Mutational analysis of a minibinder against a DUF2059 domain-containing protein

The target was a DUF2059 domain-containing protein from Alphaproteobacteria.

Target sequence: MFRLPLSPLRAVRSLSFAAVFAGLCLAAPASAQEDEEKTAAIRELVEITQVEAMADQMIGLFNEDILPMLLEANPDQSEKLRTIVREEVTATMNDMKPAVVALTASVWSRHFSTQEIRELTAFYKTPLGVKLLEKQPVIARESMQAGMQMSQQAAMTAMEHIKQRLTAESLSIPAPL

Starting binder sequence: SMFVELVNYLPGAAVITVMAPSKEEAIEGLQELIEELEELKRENPEEAKEVQIVIDTVRARIEKVRNS

Co-folded model of the target and the binder:
Amino acid sequence: MFRLPLSPLRAVRSLSFAAVFAGLCLAAPASAQEDEEKTAAIRELVEITQVEAMADQMIGLFNEDILPMLLEANPDQSEKLRTIVREEVTATMNDMKPAVVALTASVWSRHFSTQEIRELTAFYKTPLGVKLLEKQPVIARESMQAGMQMSQQAAMTAMEHIKQRLTAESLSIPAPL
Amino acid sequence: SMFVELVNYLPGAAVITVMAPSKEEAIEGLQELIEELEELKRENPEEAKEVQIVIDTVRARIEKVRNS
Repeated sequence: MFRLPLSPLRAVRSLSFAAVFAGLCLAAPASAQEDEEKTAAIRELVEITQVEAMADQMIGLFNEDILPMLLEANPDQSEKLRTIVREEVTATMNDMKPAVVALTASVWSRHFSTQEIRELTAFYKTPLGVKLLEKQPVIARESMQAGMQMSQQAAMTAMEHIKQRLTAESLSIPAPL
Repeated sequence: SMFVELVNYLPGAAVITVMAPSKEEAIEGLQELIEELEELKRENPEEAKEVQIVIDTVRARIEKVRNS
């Protein structure tokens, strides 16, 4: 077997796991742990909002990067291999759940009351909340694409105005522009 | 944010464990992840408690790999 290069750590970060967590977590960084009731509320919120999303993203990565190699070694076993990947990734994420809860409790407790955390959890249990969690990856991707297009248009417009001002002030325009 | 960066280390540790070609290489990769987290903790003393939660989780994973 070939040695896994160290750059996969950087590739994992660049695969935008942050986009899913950023959508759920940007509302509330930072605080010290308070009480058992609040920690239990955060545990429920984490179970509903974060563990499944992390597992789904990791399964997607394995299906793109690992599954083809497994199929080459085991050509007629596609459904069995997909089941093994899903089960092992899900088990791994469940093993990490206590750490996700502890980290969320350490940060979110400083910004939300127990009641507000329960209200967030209750929202995510509604049909709309469930739909939002399911659609969040597609919405994030489409929003990012639209934002990139708008940013490219704004950058082109700004660059045109910069070139005009450089010329008007008798300054040189660099060749790549 | 720091919270988002820290949360991403958790799936990163899992990927190292699964994709490494051997136990020894998995442990080496997880130890390098801990070194990165220790530097992050030094750079961010106000979040040291949160970074330490992640460090402890990665150390537990190293022990799990050793014992598998």

All structures and changes in binding described here were computed, and none was measured in the laboratory.

With Ala14Glu and Glu28Met introduced into the binder, binding was expected to decrease relative to the starting design, which served as the first reference. The mutations added a charge to helix 1 and removed one from helix 2. Neither sequence could be placed reliably on the target, so no contact explained the difference, and the reference was kept.

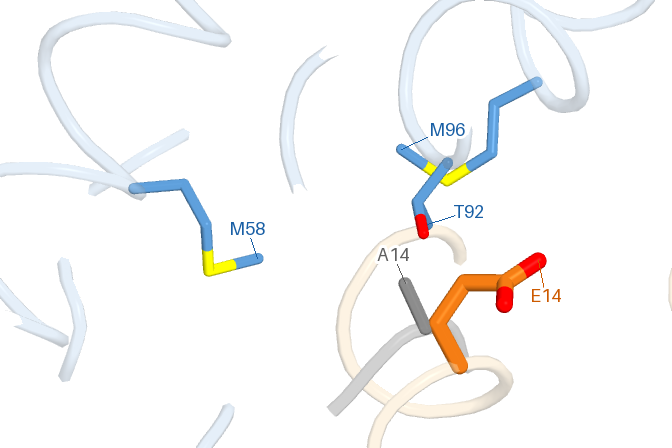
Ala14Glu with target Met58, Thr92 and Met96; in the close-ups, old side chains are gray, new ones orange and target residues blue. Only one of the repeated predictions is pictured each time, with dashes for its possible hydrogen bonds; the text goes by what most predictions agree on, which may be fewer bonds.

The Phe3Leu/Val54Thr variant gave a predicted loss of affinity. It replaced an aromatic ring in helix 1 with a smaller aliphatic group and put a hydroxyl into helix 3. Both changes reduced nonpolar surface, but without a dependable binding mode their role remained unclear. Neither was kept.

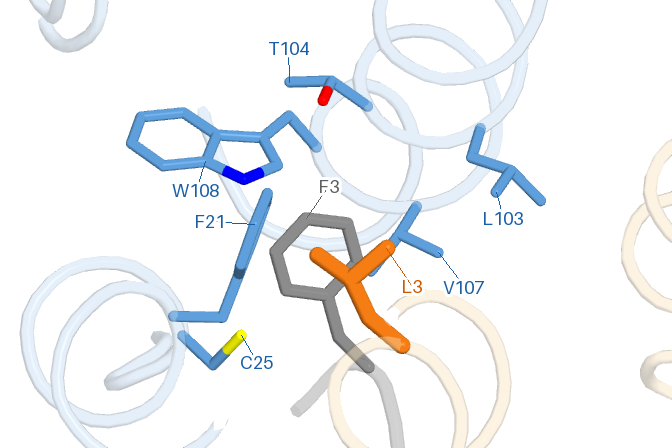
Phe3Leu with target Phe21, Cys25, Leu103, Thr104, Val107 and Trp108.

When Ala14Leu/Glu25Lys was set against the reference, its modelled binding was inferior. The variant enlarged a side chain in helix 1 and reversed a charge in helix 2. Its position on the target was again uncertain, and it was discarded.

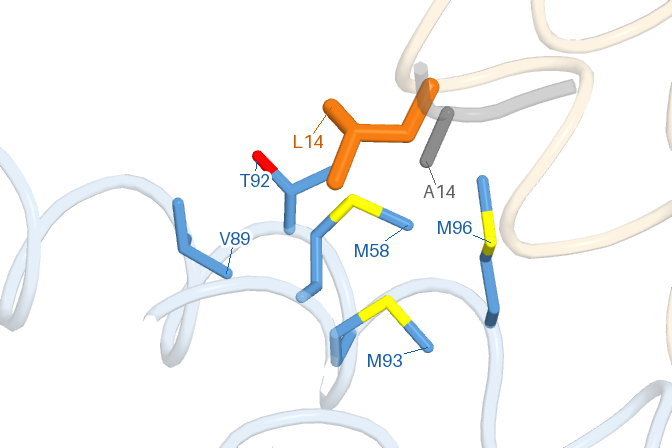
Ala14Leu with target Met58, Val89, Thr92, Met93 and Met96.

Once Pro11Asp and Lys64Met were made, the predicted interaction was weakened. Removing a proline from helix 1 might have been expected to regularize the backbone, but this pair, which also removed a positive charge from helix 3, produced no defined complex. The starting design remained the reference.

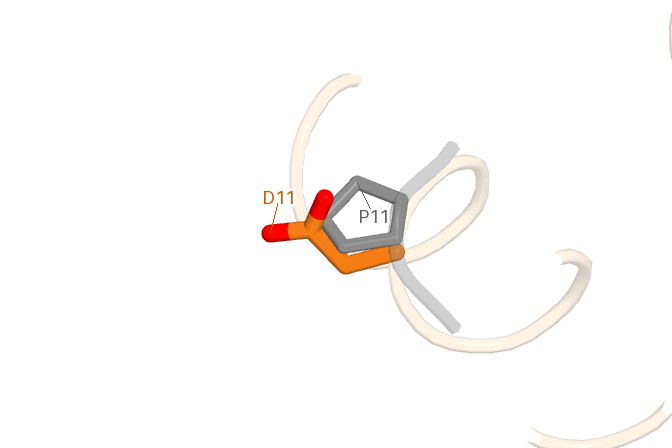
Pro11Asp, with the old binder laid onto the new pose and no target residue close enough to be drawn.

The computed effect of Gly12Glu and Thr17Ser, both in helix 1, was favorable, and this variant became the reference. A defined binding mode emerged, in which binder Glu12 lay against target Arg13 and formed a salt bridge with it, while binder Ser17 made no lasting contact. The charge pair plausibly helped to orient the binder, and glutamate also suits a helix better than glycine does. The two mutations were not tested separately, however, so neither could be given the credit.

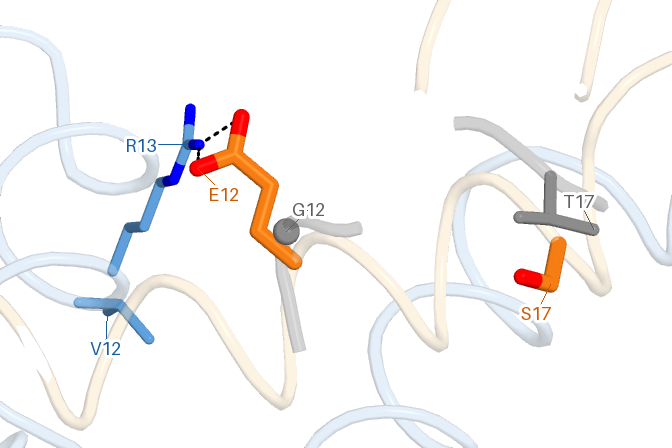
Gly12Glu and Thr17Ser with target Val12 and Arg13.

For the Glu12Lys/Ala13Phe variant, binding was expected to fall far below that of the new reference. The binder could no longer be positioned with confidence. Lysine replaced the acidic partner of target Arg13 with a like charge, and phenylalanine added a large ring where binder Ala13 had only grazed target Met96. Repulsion, crowding or both could have been responsible, and the variant was dropped.

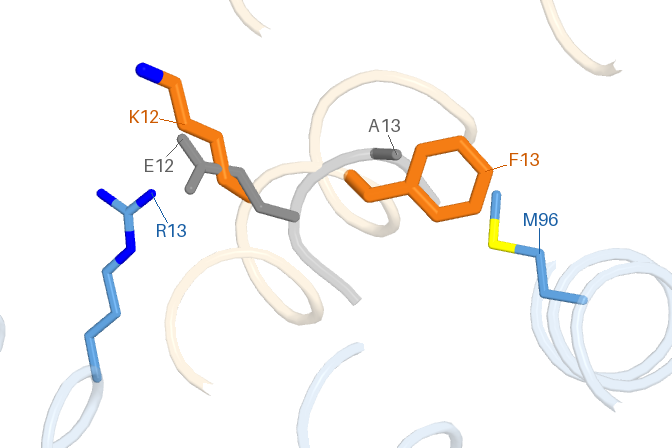
Glu12Lys and Ala13Phe laid onto the earlier design's pose, with target Arg13 and Met96.

Leu10Tyr with Glu12Trp brought a large predicted loss of affinity and was not retained. In the reference, binder Leu10 rested on target Ala99 and Val100, small nonpolar residues well matched to an aliphatic side chain. Tyrosine may have been too long or too polar there, and tryptophan could not reproduce the salt bridge to target Arg13. No reliable arrangement of the complex remained.

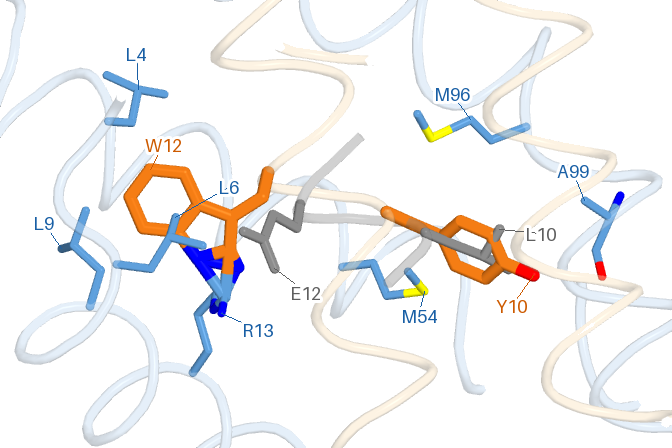
Leu10Tyr and Glu12Trp with target Leu4, Leu6, Leu9, Arg13, Met54, Met96 and Ala99.

Compared with the reference, Ala14Leu/Arg61Glu was computed to bind less well and was set aside. Binder Ala14 had fitted against target Met58, Thr92 and Met96, while Arg61 in binder helix 3 had lain along target Thr92 and Met96 and paired with target Asp95. The variant had no well-defined placement. Leucine may have overfilled a site suited to a methyl group, and glutamate would have faced a like charge at Asp95.

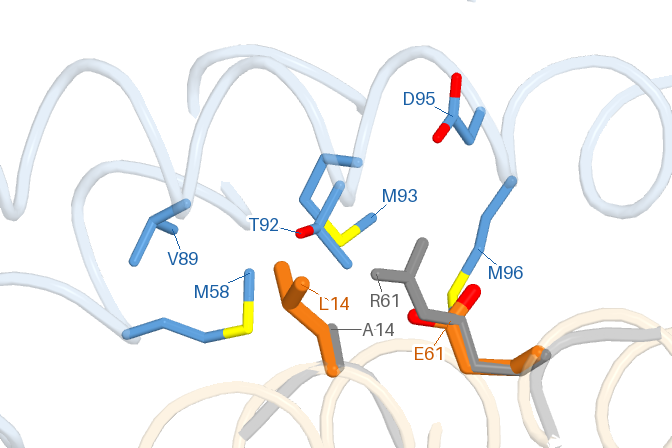
Ala14Leu and Arg61Glu laid onto the earlier design's pose, with target Met58, Val89, Thr92, Met93, Asp95 and Met96.

After Phe3Arg and Val4Ile were introduced, the modelled interaction was undermined. Binder Phe3 had occupied a largely hydrophobic patch formed by target Phe21, Leu103, Thr104, Val107 and Trp108, and binder Val4 had contacted target Ala18. Burying a charge in such a patch is usually costly, which may explain why the binding mode became uncertain, although the extra bulk of isoleucine could also have mattered. The reference was unchanged.

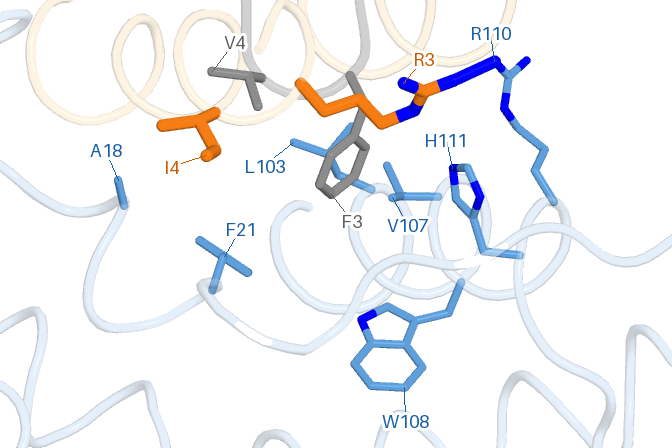
Phe3Arg and Val4Ile with target Ala18, Phe21, Leu103, Val107, Trp108, Arg110 and His111.

The predicted effect of Phe3Arg combined with Thr57Ile was strongly detrimental. Besides placing a charge at the same hydrophobic patch, this variant enlarged binder Thr57, which had contacted target Ala99 from helix 3. It gave no trustworthy complex and was rejected. The drop exceeded that of the preceding variant, suggesting that isoleucine was less well tolerated at position 57 than at position 4 when Arg3 was present.

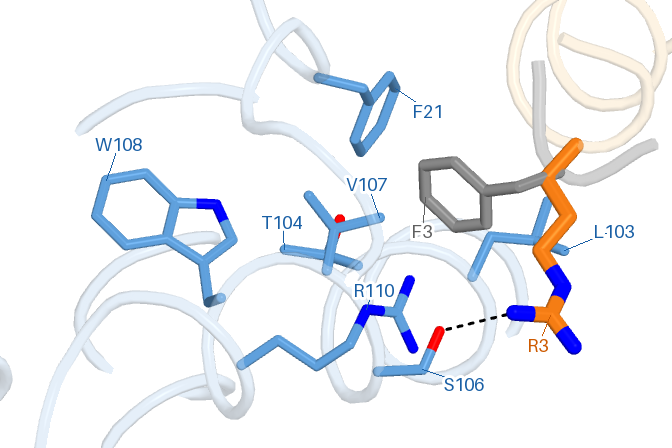
Phe3Arg with target Phe21, Leu103, Thr104, Ser106, Val107, Trp108 and Arg110.

With Val18Leu and Arg61Lys in place, binding was expected to decrease. Both mutations were conservative, yet the binder lost its defined position, and neither was kept. Binder Val18 had sat against target Val89, where the longer leucine may have fitted poorly. Lysine preserved the charge at position 61, but lacked the flat guanidinium group with which arginine can both cover a surface and engage a carboxylate such as target Asp95.

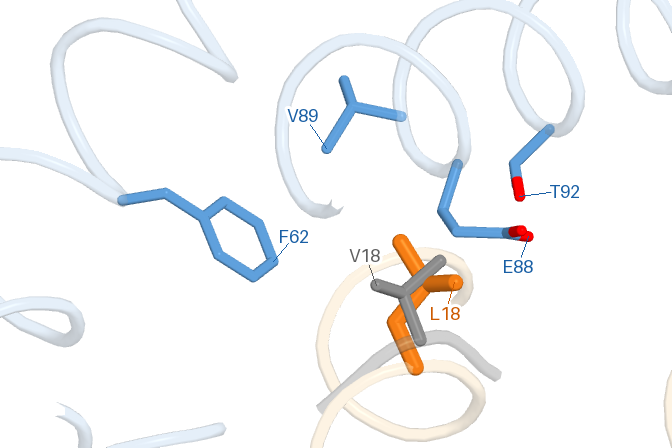
Val18Leu with target Phe62, Glu88, Val89 and Thr92.

The Phe3Leu/Ala13Leu variant showed a predicted loss of affinity and was discarded. Hydrophobic character was maintained at both positions, but no dependable binding mode was found. Leucine may have filled the patch around target Phe21 and Leu103 less completely than phenylalanine, or the larger residue at binder position 13 may have crowded target Met96.

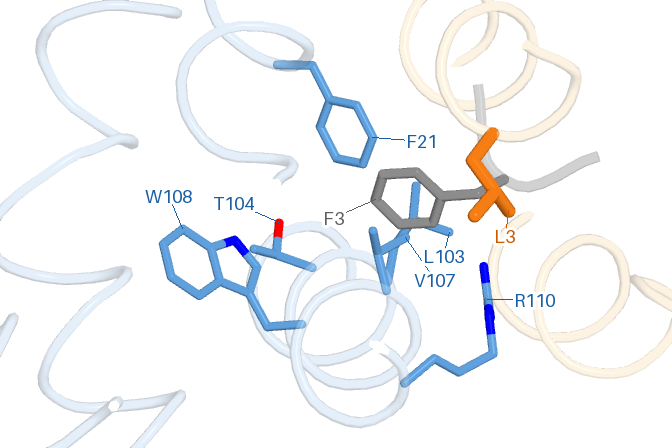
Phe3Leu with target Phe21, Leu103, Thr104, Val107, Trp108 and Arg110.

Set against the reference, Ala13Asp/Arg61Lys was far inferior in modelled binding and was not carried forward. Its placement was uncertain, and its decline was larger than when Arg61Lys had been paired with Val18Leu. Aspartate is a poor helix former, and at binder position 13 it would have brought a charge close to nonpolar target Met96, which may have added to any cost of losing the arginine.

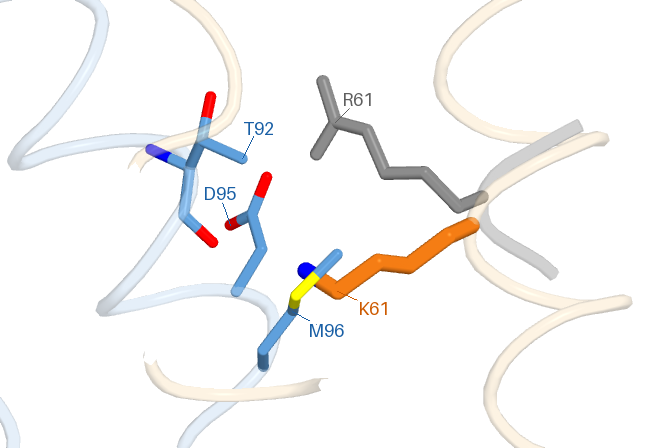
Arg61Lys laid onto the earlier design's pose, with target Thr92, Asp95 and Met96.

Once Ala14Thr and Arg61Tyr were made, the computed interaction was weakened, and the reference stood. Threonine put a branched, polar group into the close fit against target Met58, Thr92 and Met96, and tyrosine could not form the salt bridge to target Asp95. Either change might account for the absence of a well-defined complex.

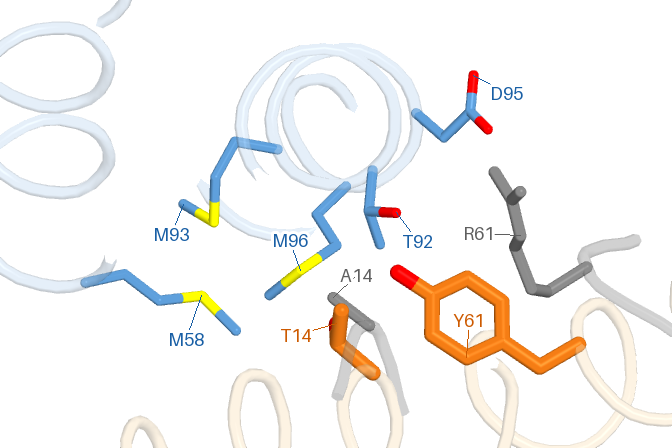
Ala14Thr and Arg61Tyr with target Met58, Thr92, Met93, Asp95 and Met96.

The predicted effect of Asn8Asp and Pro11Gly was strongly favorable, and the variant became the reference. Binder Asn8 had contacted target Phe17, and binder Pro11 had lain on target Phe17 and Met58. Afterwards, Asp8 had no consistent partner and Gly11 only brushed target Phe62 and Met93, but the binder as a whole had shifted. Binder Val7 moved from target Leu103 to Met58, binder Ile53 and Val54 came onto Leu103, and binder Phe3 left target Val107 and Trp108.

The gain therefore seemed to arise from reseating of the helices more than from contacts at the mutated positions. Removing the proline ring may have let helix 1 settle differently. The earlier Pro11Asp variant, made in another background, had not helped, so loss of proline was no guarantee of improvement, and a contribution from Asp8 could not be excluded.

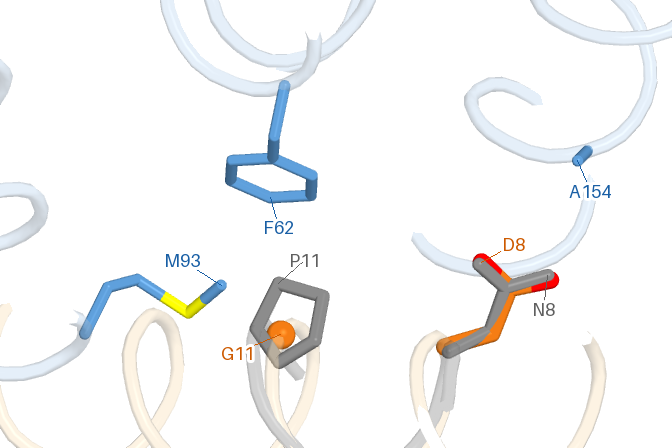
Asn8Asp and Pro11Gly, with the old binder laid onto the new pose and target Phe62, Met93 and Ala154 drawn.

For Glu12Ser/Glu47Asp, binding was expected to decrease sharply, and the variant was rejected. Binder Glu12 had no persistent contact in this reference, and serine only skimmed target Arg13 and Phe17. In a binder loop, shortening Glu47 removed a marginal contact with target Arg110. The binder shifted again: its Phe3 regained target Val107 and its Met19 reached target Phe62 and Ile66, while its Val7 left target Met58 and its Arg61 left target Thr92. The small local changes did not explain so large a decline, which may have reflected this repositioning.

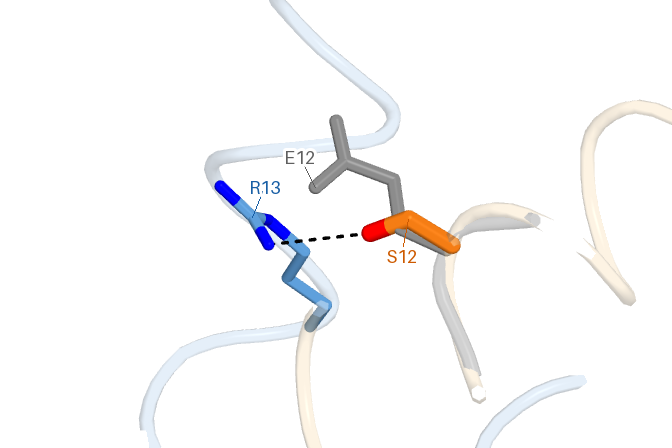
Glu12Ser with target Arg13, the old binder laid onto the new pose.

Leu33Ile with Glu47Leu gave a predicted gain in affinity, and both mutations were carried forward. In binder helix 2, Ile33 made slight contact with target Arg10 where leucine had made no steady one, and binder Leu47 stayed at the fringe of target Arg110, as glutamate had. Elsewhere, binder Ala14 gained contact with target Met96 and binder Ile16 with target Leu9 and Arg10, while binder Glu50 lost target Val107. The benefit may thus have come indirectly, through closer seating of helix 1, and could not be assigned to either mutation.

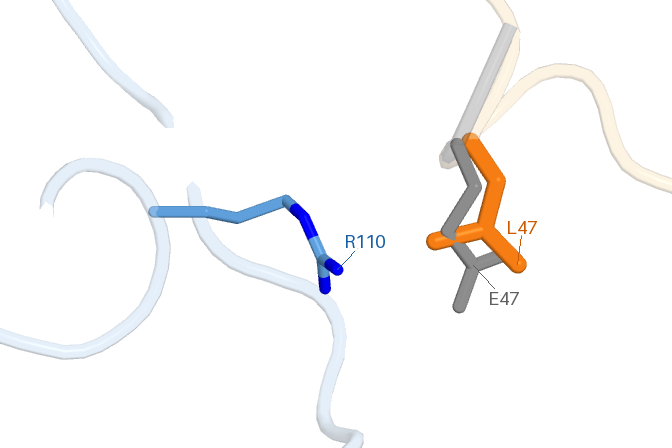
Glu47Leu with target Arg110, the old binder laid onto the new pose.

When Glu25Met/Leu47Ile was compared with this reference, its computed binding was much poorer, and it was not kept. Binder Met25 in helix 2 lay against target Leu4 and Leu6, whereas glutamate had only grazed Leu6, and binder Ile47 lost the slight contact with target Arg110. Along helix 1, Phe3 gained target Val107, and Ala14 and Val18 gained target Met58. However, binder Val7, Leu10 and Ala14 lost target Met58, Met96 and Thr92, respectively. The added peripheral hydrophobic contact apparently did not compensate for rearranging the center of the interface.

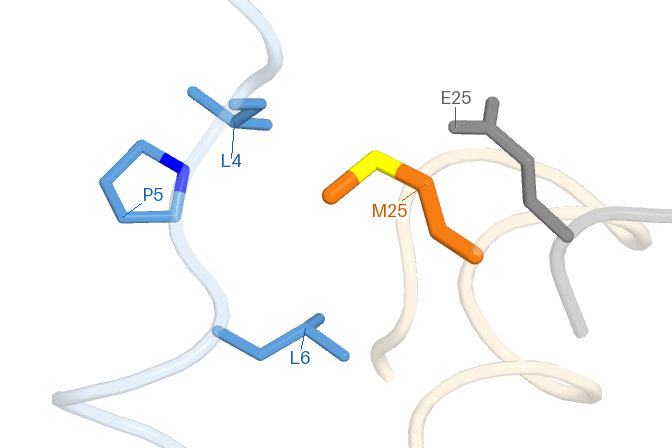
Glu25Met with target Leu4, Pro5 and Leu6.

The best design overall carried Asn8Asp, Pro11Gly, Gly12Glu, Thr17Ser, Leu33Ile and Glu47Leu. It was predicted to bind far better than the starting design, and its interface was modelled with confidence.

Final binder sequence: SMFVELVDYLGEAAVISVMAPSKEEAIEGLQEIIEELEELKRENPELAKEVQIVIDTVRARIEKVRNS

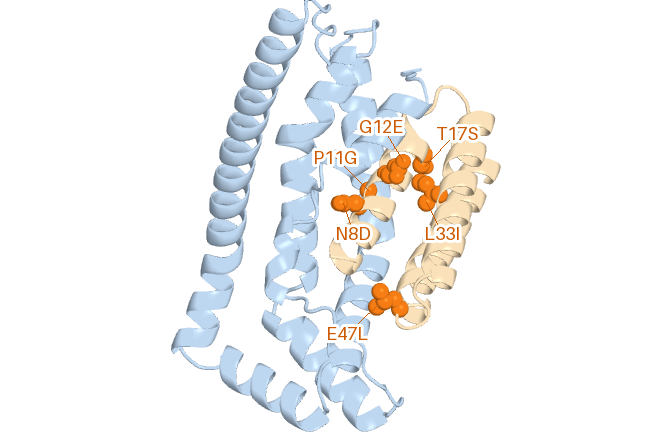
The final complex, with the target in pale blue, the binder in pale orange and side chains that differ from the start as orange spheres.

Taken together, the predictions favored a binder whose helix 1 presented a largely nonpolar face. In the final model, binder Phe3 contacted target Phe21, Cys25 and Leu103, Val7 met target Ala18 and Met58, and Leu10 met target Met96. The small binder Ala14 fitted against target Thr92, Met93 and Met96. Binder Val15, Ile16, Val18 and Met19 extended this face over a target surface that included Leu9, Phe62, Leu70 and Val89. From binder helix 3, Ile53, Val54 and Thr57 covered the region around target Ala99 and Leu103.

The predictions also favored complementary charges around this core. Binder Glu12, Glu32 and Glu36 formed salt bridges with the target's Arg10 and Arg13 cluster. Binder Asp8 hydrogen-bonded to target Ser16 and the backbone of Phe17, although that contact had not been evident when the mutation first appeared. Binder Glu50 paired with target Arg110, and binder Arg61 and Lys64 with target Asp95.

The models argued for keeping an aromatic residue at binder position 3, glycine at 11, an acid at 12, small residues at 13 and 14, and arginine at 61. They disfavored charges against the hydrophobic patches, added bulk at close contacts, and peripheral changes that disturbed packing on target Met58, Thr92 and Met96. Because every variant carried two mutations, these preferences for individual positions remained inferences.